# Mutating a minibinder against bacterial adenylate kinase

The surface this binder covers on bacterial adenylate kinase is rich in lysines and arginines, with acidic residues among them and hydrophobic patches of leucine and isoleucine. The 65-residue minibinder meets it with two helices.

Target sequence: MNLIILGPQGSGKGTQAKLLADKYNLNHISTGELIRQEVASNSPFGRALQEKINTGELISDSELFSVLEKTPLNQKNGFILDGTPRNLFQAQELEKVFKRVGVKLDKVVLLTLSHEESLNRMRKRAEIEHRTDDNDEAMQKRLELYQNETVPVIDFYRQQGKVIEVNGTPDIDTVFRDIVSKLEDVKYVS

Starting binder: MELSKEERKEEIIEKAKEWISKLEENMEKYMEKNGGLDDEEYQYYRNNFALIFDDVDDQIDEIDQ

Predicted structure:
């Protein structure tokens, strides 16, 4: 079972990815975590990534996919990928990575939030963490960018019949049960 | 050295703010030198910002688990 999980900021997609990985014995692959692990390894590549972080130089898509290709995708009962793709270009490049590695994507779990619920969760996190760079205008713009970039990604996977859409608004356990229910229905048919 | 739950969150946020600040500085210098961003360049910067924001969210969620 090879999965991608998608969702807006505050949807809890990382938490759901971890729960799904535990239930189905999947390798949970977070691109942010992979970068941190490469940096922590102090490899030549990890030192180059750390230098980019320190100087604000861009981490390229090719560097992201290089980190991803180092991760064994054929272990356990499969994987759940969190943090990639974020746009259509990345979705298309990720397809090439899967082809090179010899894996097939089974489903994309899409967590949805209403615009207002996304804003509410972003505001609550900013209050708890005392972040001053997250005003309402900045949060609105980030949600608009997410929505504009996500529609082509969803359409790309929907055309392949791979999208499972789940409401991310309920509590963690309810969302998890809904995801599992929809995965078991599709798994049975597949 | 063991950090409290709140100290771990503060460290994550501080590192993210430093990275965001450097990325913004790089973007501003680039825009000044080149007269703005084209669509591809805009996507590269946005992807790097989103990487930071998503990673912060994931790390904070793990601590709150």
């Amino acid at each position: 079972m090879n999965l991608i999980i998608l969702g807006p900021q505050g949807s809890g997609k990382g938490t759901q990815a971890k729960l799904l990985a535990d239930k189905y014995n999947l390798n949970h692959i977070s691109t942010g975590e992979l970068i941190r692990q490469e940096v922590a390894s102090n490899s030549p590549f990890g030192r180059a990534l750390q230098e980019k972080i320190n100087t604000g130089e861009l981490i390229s898509d090719s560097e992201l996919f290089s980190v991803l290709e180092k991760t064994p995708l054929n272990q356990k009962n499969g994987f759940i990928l969190d943090g990639t793709p974020r746009n259509l270009f990345q979705a298309q490049e990720l397809e090439k990575v899967f082809k090179r590695v010899g894996v097939k994507l089974d489903k994309v779990v899409l967590l949805t939030l209403s615009h207002e619920e996304s804003l509410n969760r972003m505001r609550k996190r900013a209050e708890i963490e005392h972040r001053t760079d997250d005003n309402d205008e900045a949060m609105q713009k980030r949600l608009e960018l997410y929505q504009n970039e996500t529609v082509p990604v969803i359409d790309f996977y929907r055309q392949q019949g791979k999208v499972i859409e789940v409401n991310g608004t309920p509590d963690i356990d309810t969302v998890f049960r809904d995801i599992v229910s929809k995965l078991e229905d599709v798994k049975y048919v597949s | 050295m063991e950090l409290s739950k709140e100290e771990r969150k503060e460290e994550i946020i501080e590192k993210a703010k430093e990275w965001i600040s450097k990325l913004e500085e790089n973007m501003e210098k680039y825009m000044e030198k080149n007269g703005g961003l084209d669509d591809e360049e805009y996507q590269y910067y946005r992807n790097n910002f989103a990487l930071i924001f998503d990673d912060v969210d994931d790390q904070i969620d793990e601590i709150d688990q």

Every structure and binding outcome here is computed, and none has been measured. Each candidate is built on, and compared with, the working design, meaning the best binder so far.

## Candidate 1: F53Y

What does an added hydroxyl, F53Y, do on the binder's second helix?

Result: The mutation is expected to enhance affinity, and it enters the working design. Both rings rest against the target's Arg142. Tyrosine may suit these polar surroundings better, but the contacts show no clear cause.

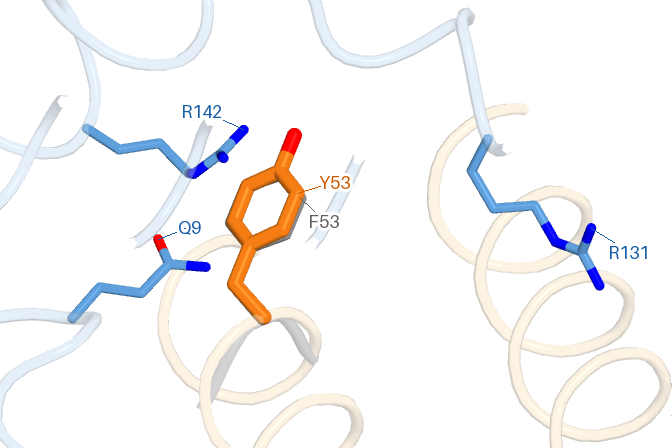
F53Y near the target's Gln9, Arg131 and Arg142, with the old side chain gray, the new one orange and target residues blue. In every panel, a dashed line is a polar contact in that particular model; the description keeps to bonds found in a majority of the models.

## Candidate 2: K22A and Y44A

What happens when K22A and Y44A trim a side chain on each helix?

Result: The modelled interaction gets stronger, and both alanines are kept. Binder position 22 only grazes the target's Ile53 to Gly56, before and after. Binder Tyr44 brushes the target's Leu58 and Asp61, while Ala44 brushes just Leu58. Shedding bulk that contributes little may help, though neither mutation can be credited alone.

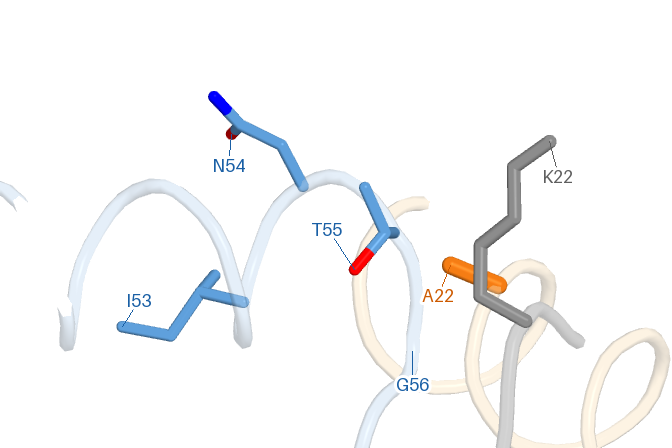
K22A beside the target's Ile53, Asn54, Thr55 and Gly56.

## Candidate 3: Q43K, N47Q, N48Q and V56L

How does the second helix take Q43K, N47Q, N48Q and V56L?

Result: Together they are predicted to stabilize the complex, and all four join the working design. Binder Lys43 trades glutamine's contact with target Asn87 for Leu145 and a salt bridge to Glu149. Where Asn47 made only glancing contacts, Gln47 hydrogen-bonds to the target's Arg86 backbone and lies against Leu145.

Binder Gln48 keeps asparagine's contact with target Leu58 and its hydrogen bond to the Ile59 backbone, and now also nestles against Ile59. Binder Leu56 reaches target Arg131, where valine had no lasting partner. Longer side chains plausibly close small gaps, but their separate shares are unknown.

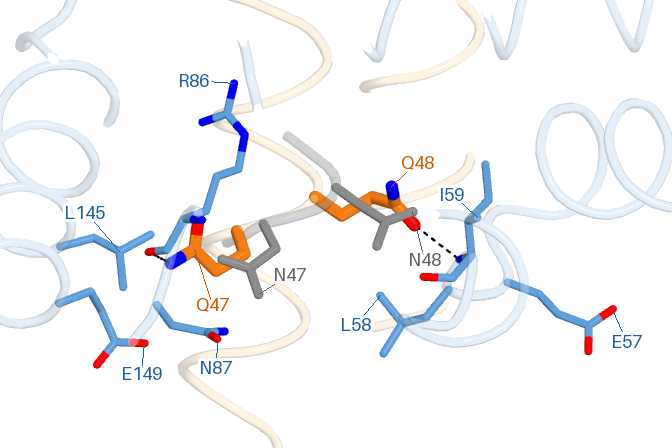
N47Q and N48Q with target residues including Leu58, Ile59, Arg86 and Leu145.

## Candidate 4: A22Q and D54K

What comes of pairing A22Q with a charge reversal on the second helix, D54K?

Result: This pair is expected to reduce affinity sharply and is dropped. Binder Asp54 forms salt bridges with the target's Lys13 and Arg86. Lys54 bridges to target Asp82 instead, but sits against the positive Lys13, and binder Gln47 shifts its hold on Arg86. Binder Gln22 makes closer contact with target Asn54. The lost salt bridges are the likelier cause, although the reversal is not tested alone.

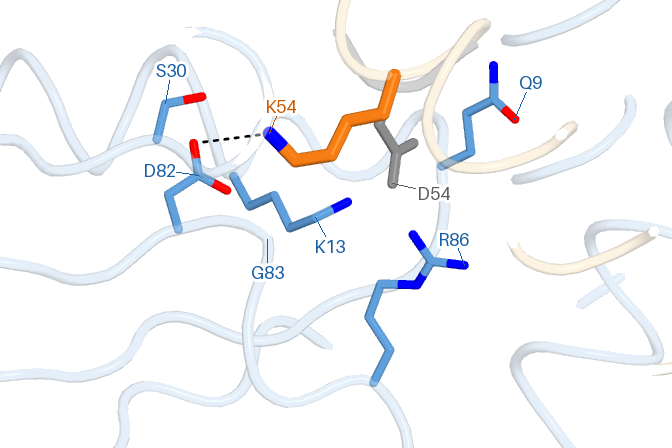
D54K among target residues including Lys13, Asp82 and Arg86.

## Candidate 5: I13V, Y42F, R46L and L51R

Do I13V, Y42F, R46L and L51R shift the balance?

Result: Predicted affinity is about the same, so the working design stands. Binder Leu46 removes a positive charge beside target Lys141 while still touching it and Leu145. Binder Arg51, however, gives up leucine's contact with target Ile35 and brings a like charge to Arg86. Binder Val13 loosens contact with target Glu129, and position 42 stays peripheral. Gains and losses may cancel.

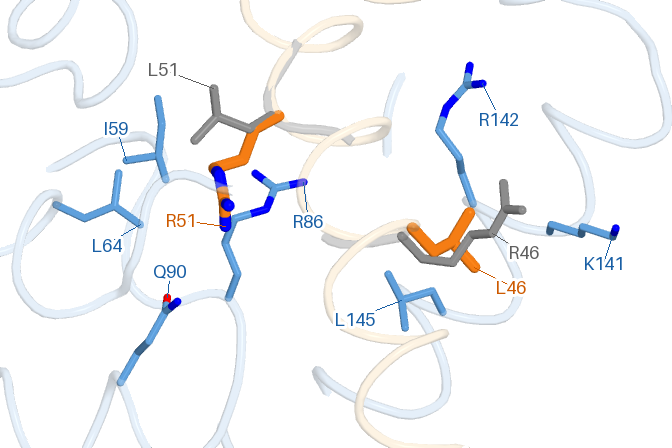
R46L and L51R with target residues including Arg86, Lys141, Arg142 and Leu145.

## Candidate 6: K17E

What does reversing a first-helix charge with K17E do?

Result: The modelled interaction holds roughly steady, and the mutation is not kept. Either side chain hydrogen-bonds to the target's Thr132 and touches Asp133. Glutamate adds a bond to the Thr132 backbone, perhaps offset by repulsion from Asp133.

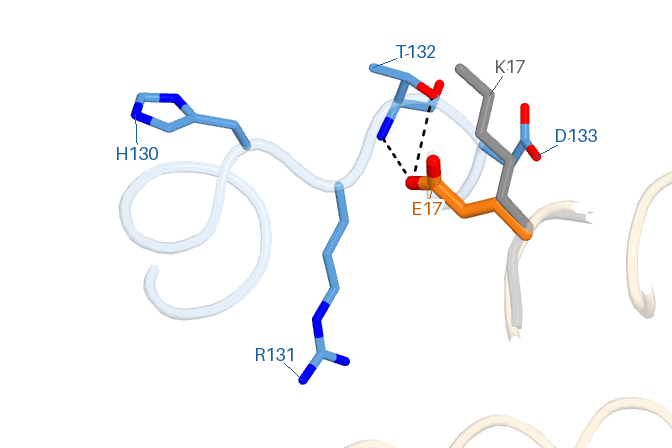
K17E beside the target's His130, Arg131, Thr132 and Asp133.

## Candidate 7: Y45M and D55H

How do Y45M and D55H fare on the second helix?

Result: They are predicted to destabilize the complex greatly, and neither is retained. Binder His55 stays against target Gly32 and meets Glu33, but lacks aspartate's salt bridge to Arg36. Binder Gln59 loses Arg36 too. Meanwhile Met45 only skims the target's Leu58, on which tyrosine rested. Lost charge pairing and lost hydrophobic contact could both contribute.

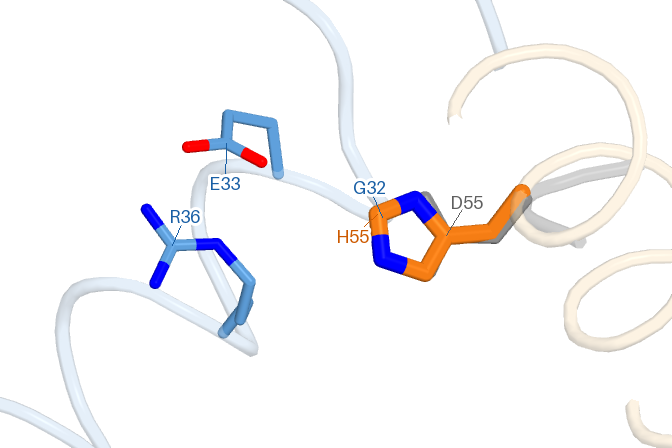
D55H with the target's Gly32, Glu33 and Arg36.

## Candidate 8: K17E and R46Q

What if K17E comes with R46Q?

Result: Expected affinity hardly moves, leaving the working design as it is. Binder Glu17 again bonds to target Thr132 beside the negative Asp133. Binder Gln46 keeps contact with the target's Lys141 and Leu145 without arginine's like charge, while binder Gln47 moves its hydrogen bond from target Arg86 to Asn87.

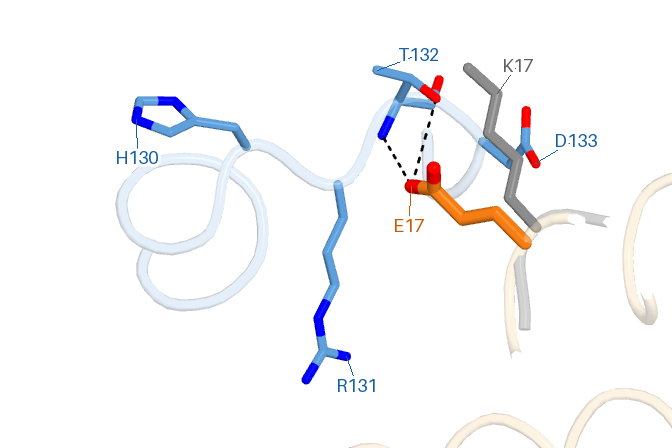
K17E and the target stretch from His130 to Asp133.

## Candidate 9: R46Q and D54E

How does R46Q combine with a longer acid, D54E?

Result: The complex is predicted to be about as stable as before, and the pair is set aside. Binder Glu54 preserves the salt bridges to the target's Lys13 and Arg86 and also touches Gln9. Binder Gln46 keeps target Lys141 but loses Leu145. Alongside candidate 4, this suggests that charge matters more than length at position 54.

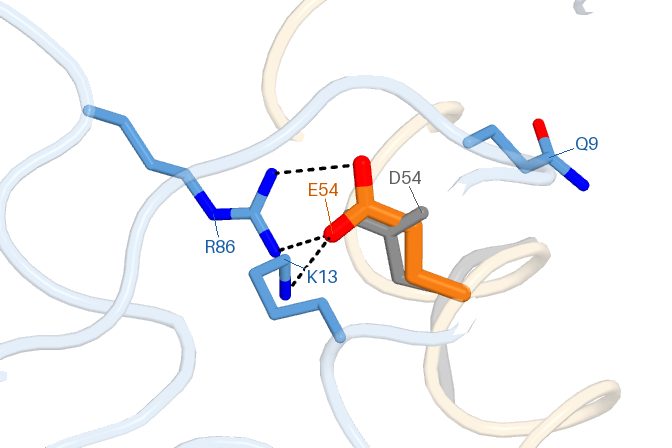
D54E with the target's Gln9, Lys13 and Arg86.

## Candidate 10: K17E and D54E

What do the two glutamates, K17E and D54E, do together?

Result: Modelled binding is essentially level, so neither is adopted. Binder Glu17 repeats its extra bond to target Thr132 and its approach to Asp133, and binder Glu54 holds the same salt bridges as aspartate.

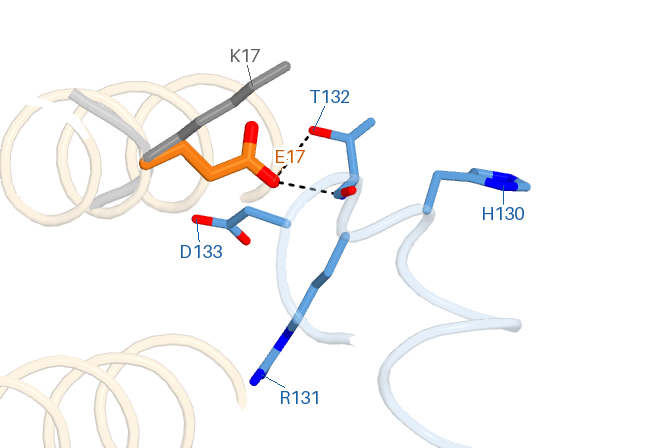
K17E near target residues including Thr132 and Asp133.

## Candidate 11: K15A and R46Q

Does removing two positive charges through K15A and R46Q matter?

Result: No real change in affinity is expected, and the working design stays. First-helix position 15 has no consistent target partner as lysine or alanine. Binder Gln46 sheds the like charge near target Lys141, along with the Leu145 contact.

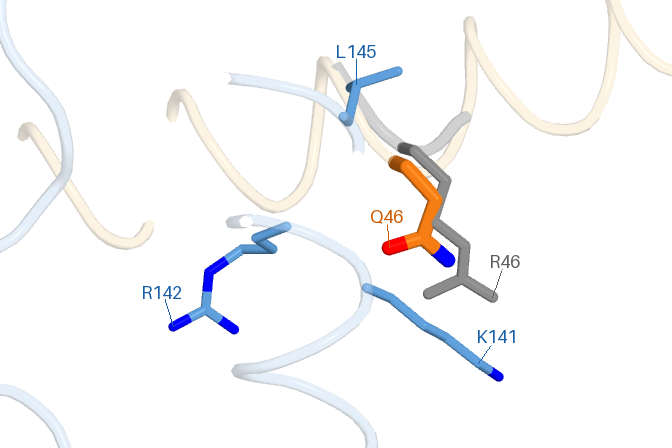
R46Q beside the target's Lys141, Arg142 and Leu145.

## Candidate 12: R46Q

What does R46Q do by itself?

Result: It leaves the modelled interaction much as it was and is not carried forward. Binder Gln46 touches target Lys141 but not Leu145, and binder Gln47 again switches its hydrogen bond from target Arg86 to Asn87. Any relief from repulsion seems small, or is balanced by the lost contact.

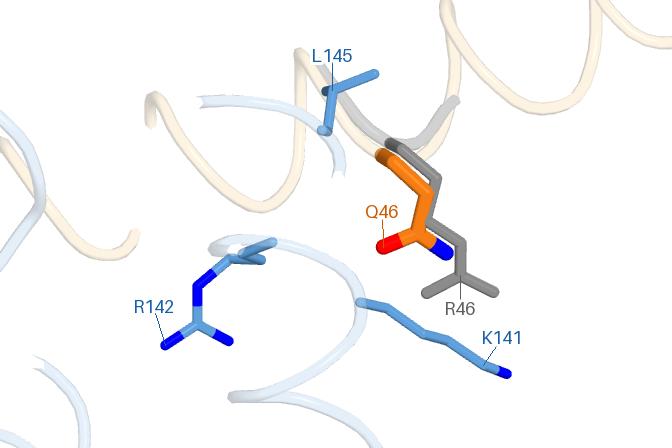
R46Q with target Lys141, Arg142 and Leu145 in view.

## Candidate 13: E14A and K29R

How does the first helix respond to E14A and K29R?

Result: Predicted stability is about unchanged, and both are left behind. Binder position 14 makes no sustained target contact in either form. Arg29 just reaches the target's Thr55, where lysine had no regular partner, probably too faint a contact to matter.

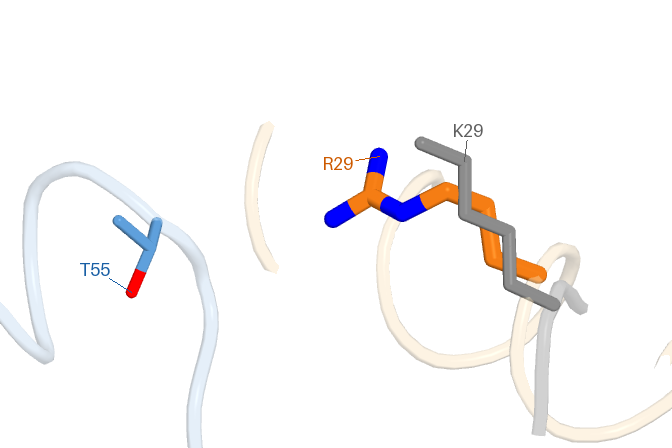
K29R near the target's Thr55.

## Candidate 14: D55Y and D57E

What follows when D55Y and D57E replace two second-helix aspartates?

Result: The modelled interaction gets weaker, so the aspartates stay. Binder Tyr55 lies against the target's Gly32 and Arg36 but cannot form the old salt bridge. Binder Glu57 swaps a hydrogen bond with target Gln9 for one to the Gly10 backbone, and loses its salt bridges to Arg125 and Arg131. Either loss could be responsible, and position 57 shows that keeping a charge need not keep its pairing.

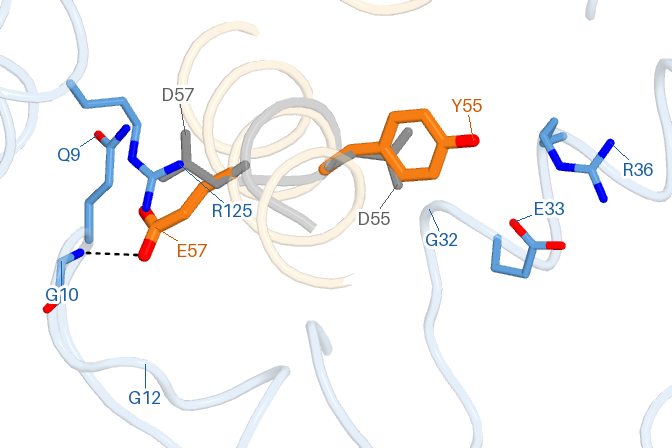
D55Y and D57E with target residues including Gln9, Gly10, Arg36 and Arg125.

## Candidate 15: R46E, Q47M, A50E and D55N

Where do R46E, Q47M, A50E and D55N take the design?

Result: The set is expected to reduce affinity and is discarded. Binder Glu46 gains salt bridges to the target's Arg131 and Arg142, though near the negative Asp133. Glu50, replacing a scarcely engaged alanine, bridges to target Arg125. However, binder Met47 loses the bond to the target's Arg86 backbone, Asn55 has only a hydrogen bond to target Arg36, and Leu56 leaves target Arg131. The new bridges apparently do not cover these costs.

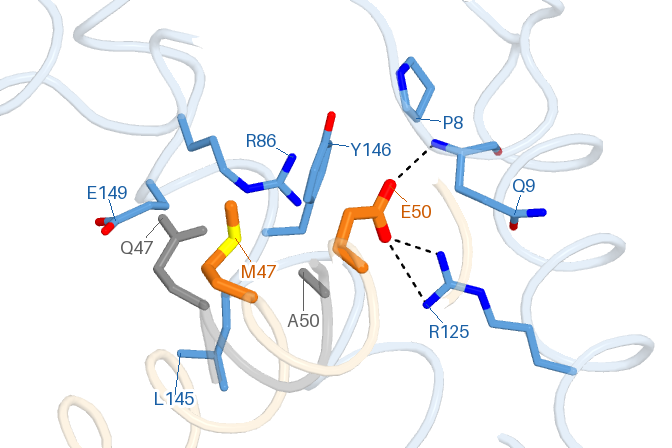
Q47M and A50E with target residues including Gln9, Arg86, Arg125 and Tyr146.

## The final design

Candidate 3 is the best overall, carrying K22A, Q43K, Y44A, N47Q, N48Q, F53Y and V56L. It is predicted to form a far more stable complex than the starting binder, and its interface is modelled with confidence.

Final sequence: MELSKEERKEEIIEKAKEWISALEENMEKYMEKNGGLDDEEYKAYRQQFALIYDDLDDQIDEIDQ

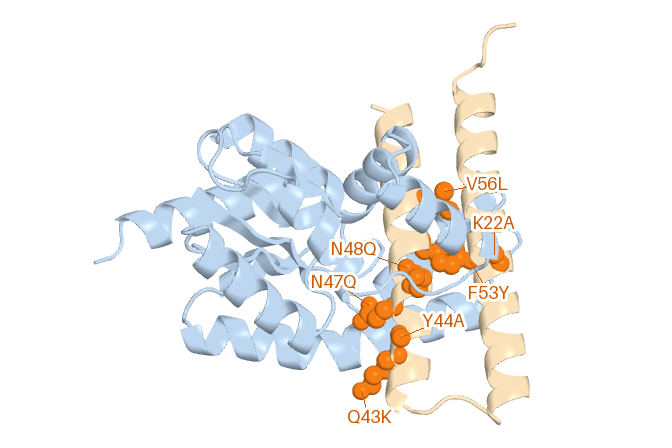
The final complex, with the target pale blue, the binder pale orange and side chains that differ from the start as orange spheres.

## What this target wants from a binder

The predictions favor an acidic second helix facing the target's basic residues. Binder Asp54 pairs with target Lys13 and Arg86, Asp55 with Arg36, Asp57 with Arg125 and Arg131, Asp61 with Arg125, and Glu62 with Lys18. Glutamate also appears acceptable at position 54.

Beside these charges, the binder's Trp19, Tyr45 and Leu51 cover the target's hydrophobic Ile53, Ile59, Leu58 and Ile35. The models prefer tyrosine at binder position 53 and, as a pair, alanines at 22 and 44. They also favor, as a group, lysine at 43, leucine at 56, and glutamines at 47 and 48 that bond to the target's backbone. Binder positions 14, 15, 17 and 29 tolerate the mutations tried, and 46 accepts glutamine.

The predictions argue against a positive charge at position 54 and against giving up the acid at 55. Every candidate that does either has weaker modelled binding, although each carries other mutations too.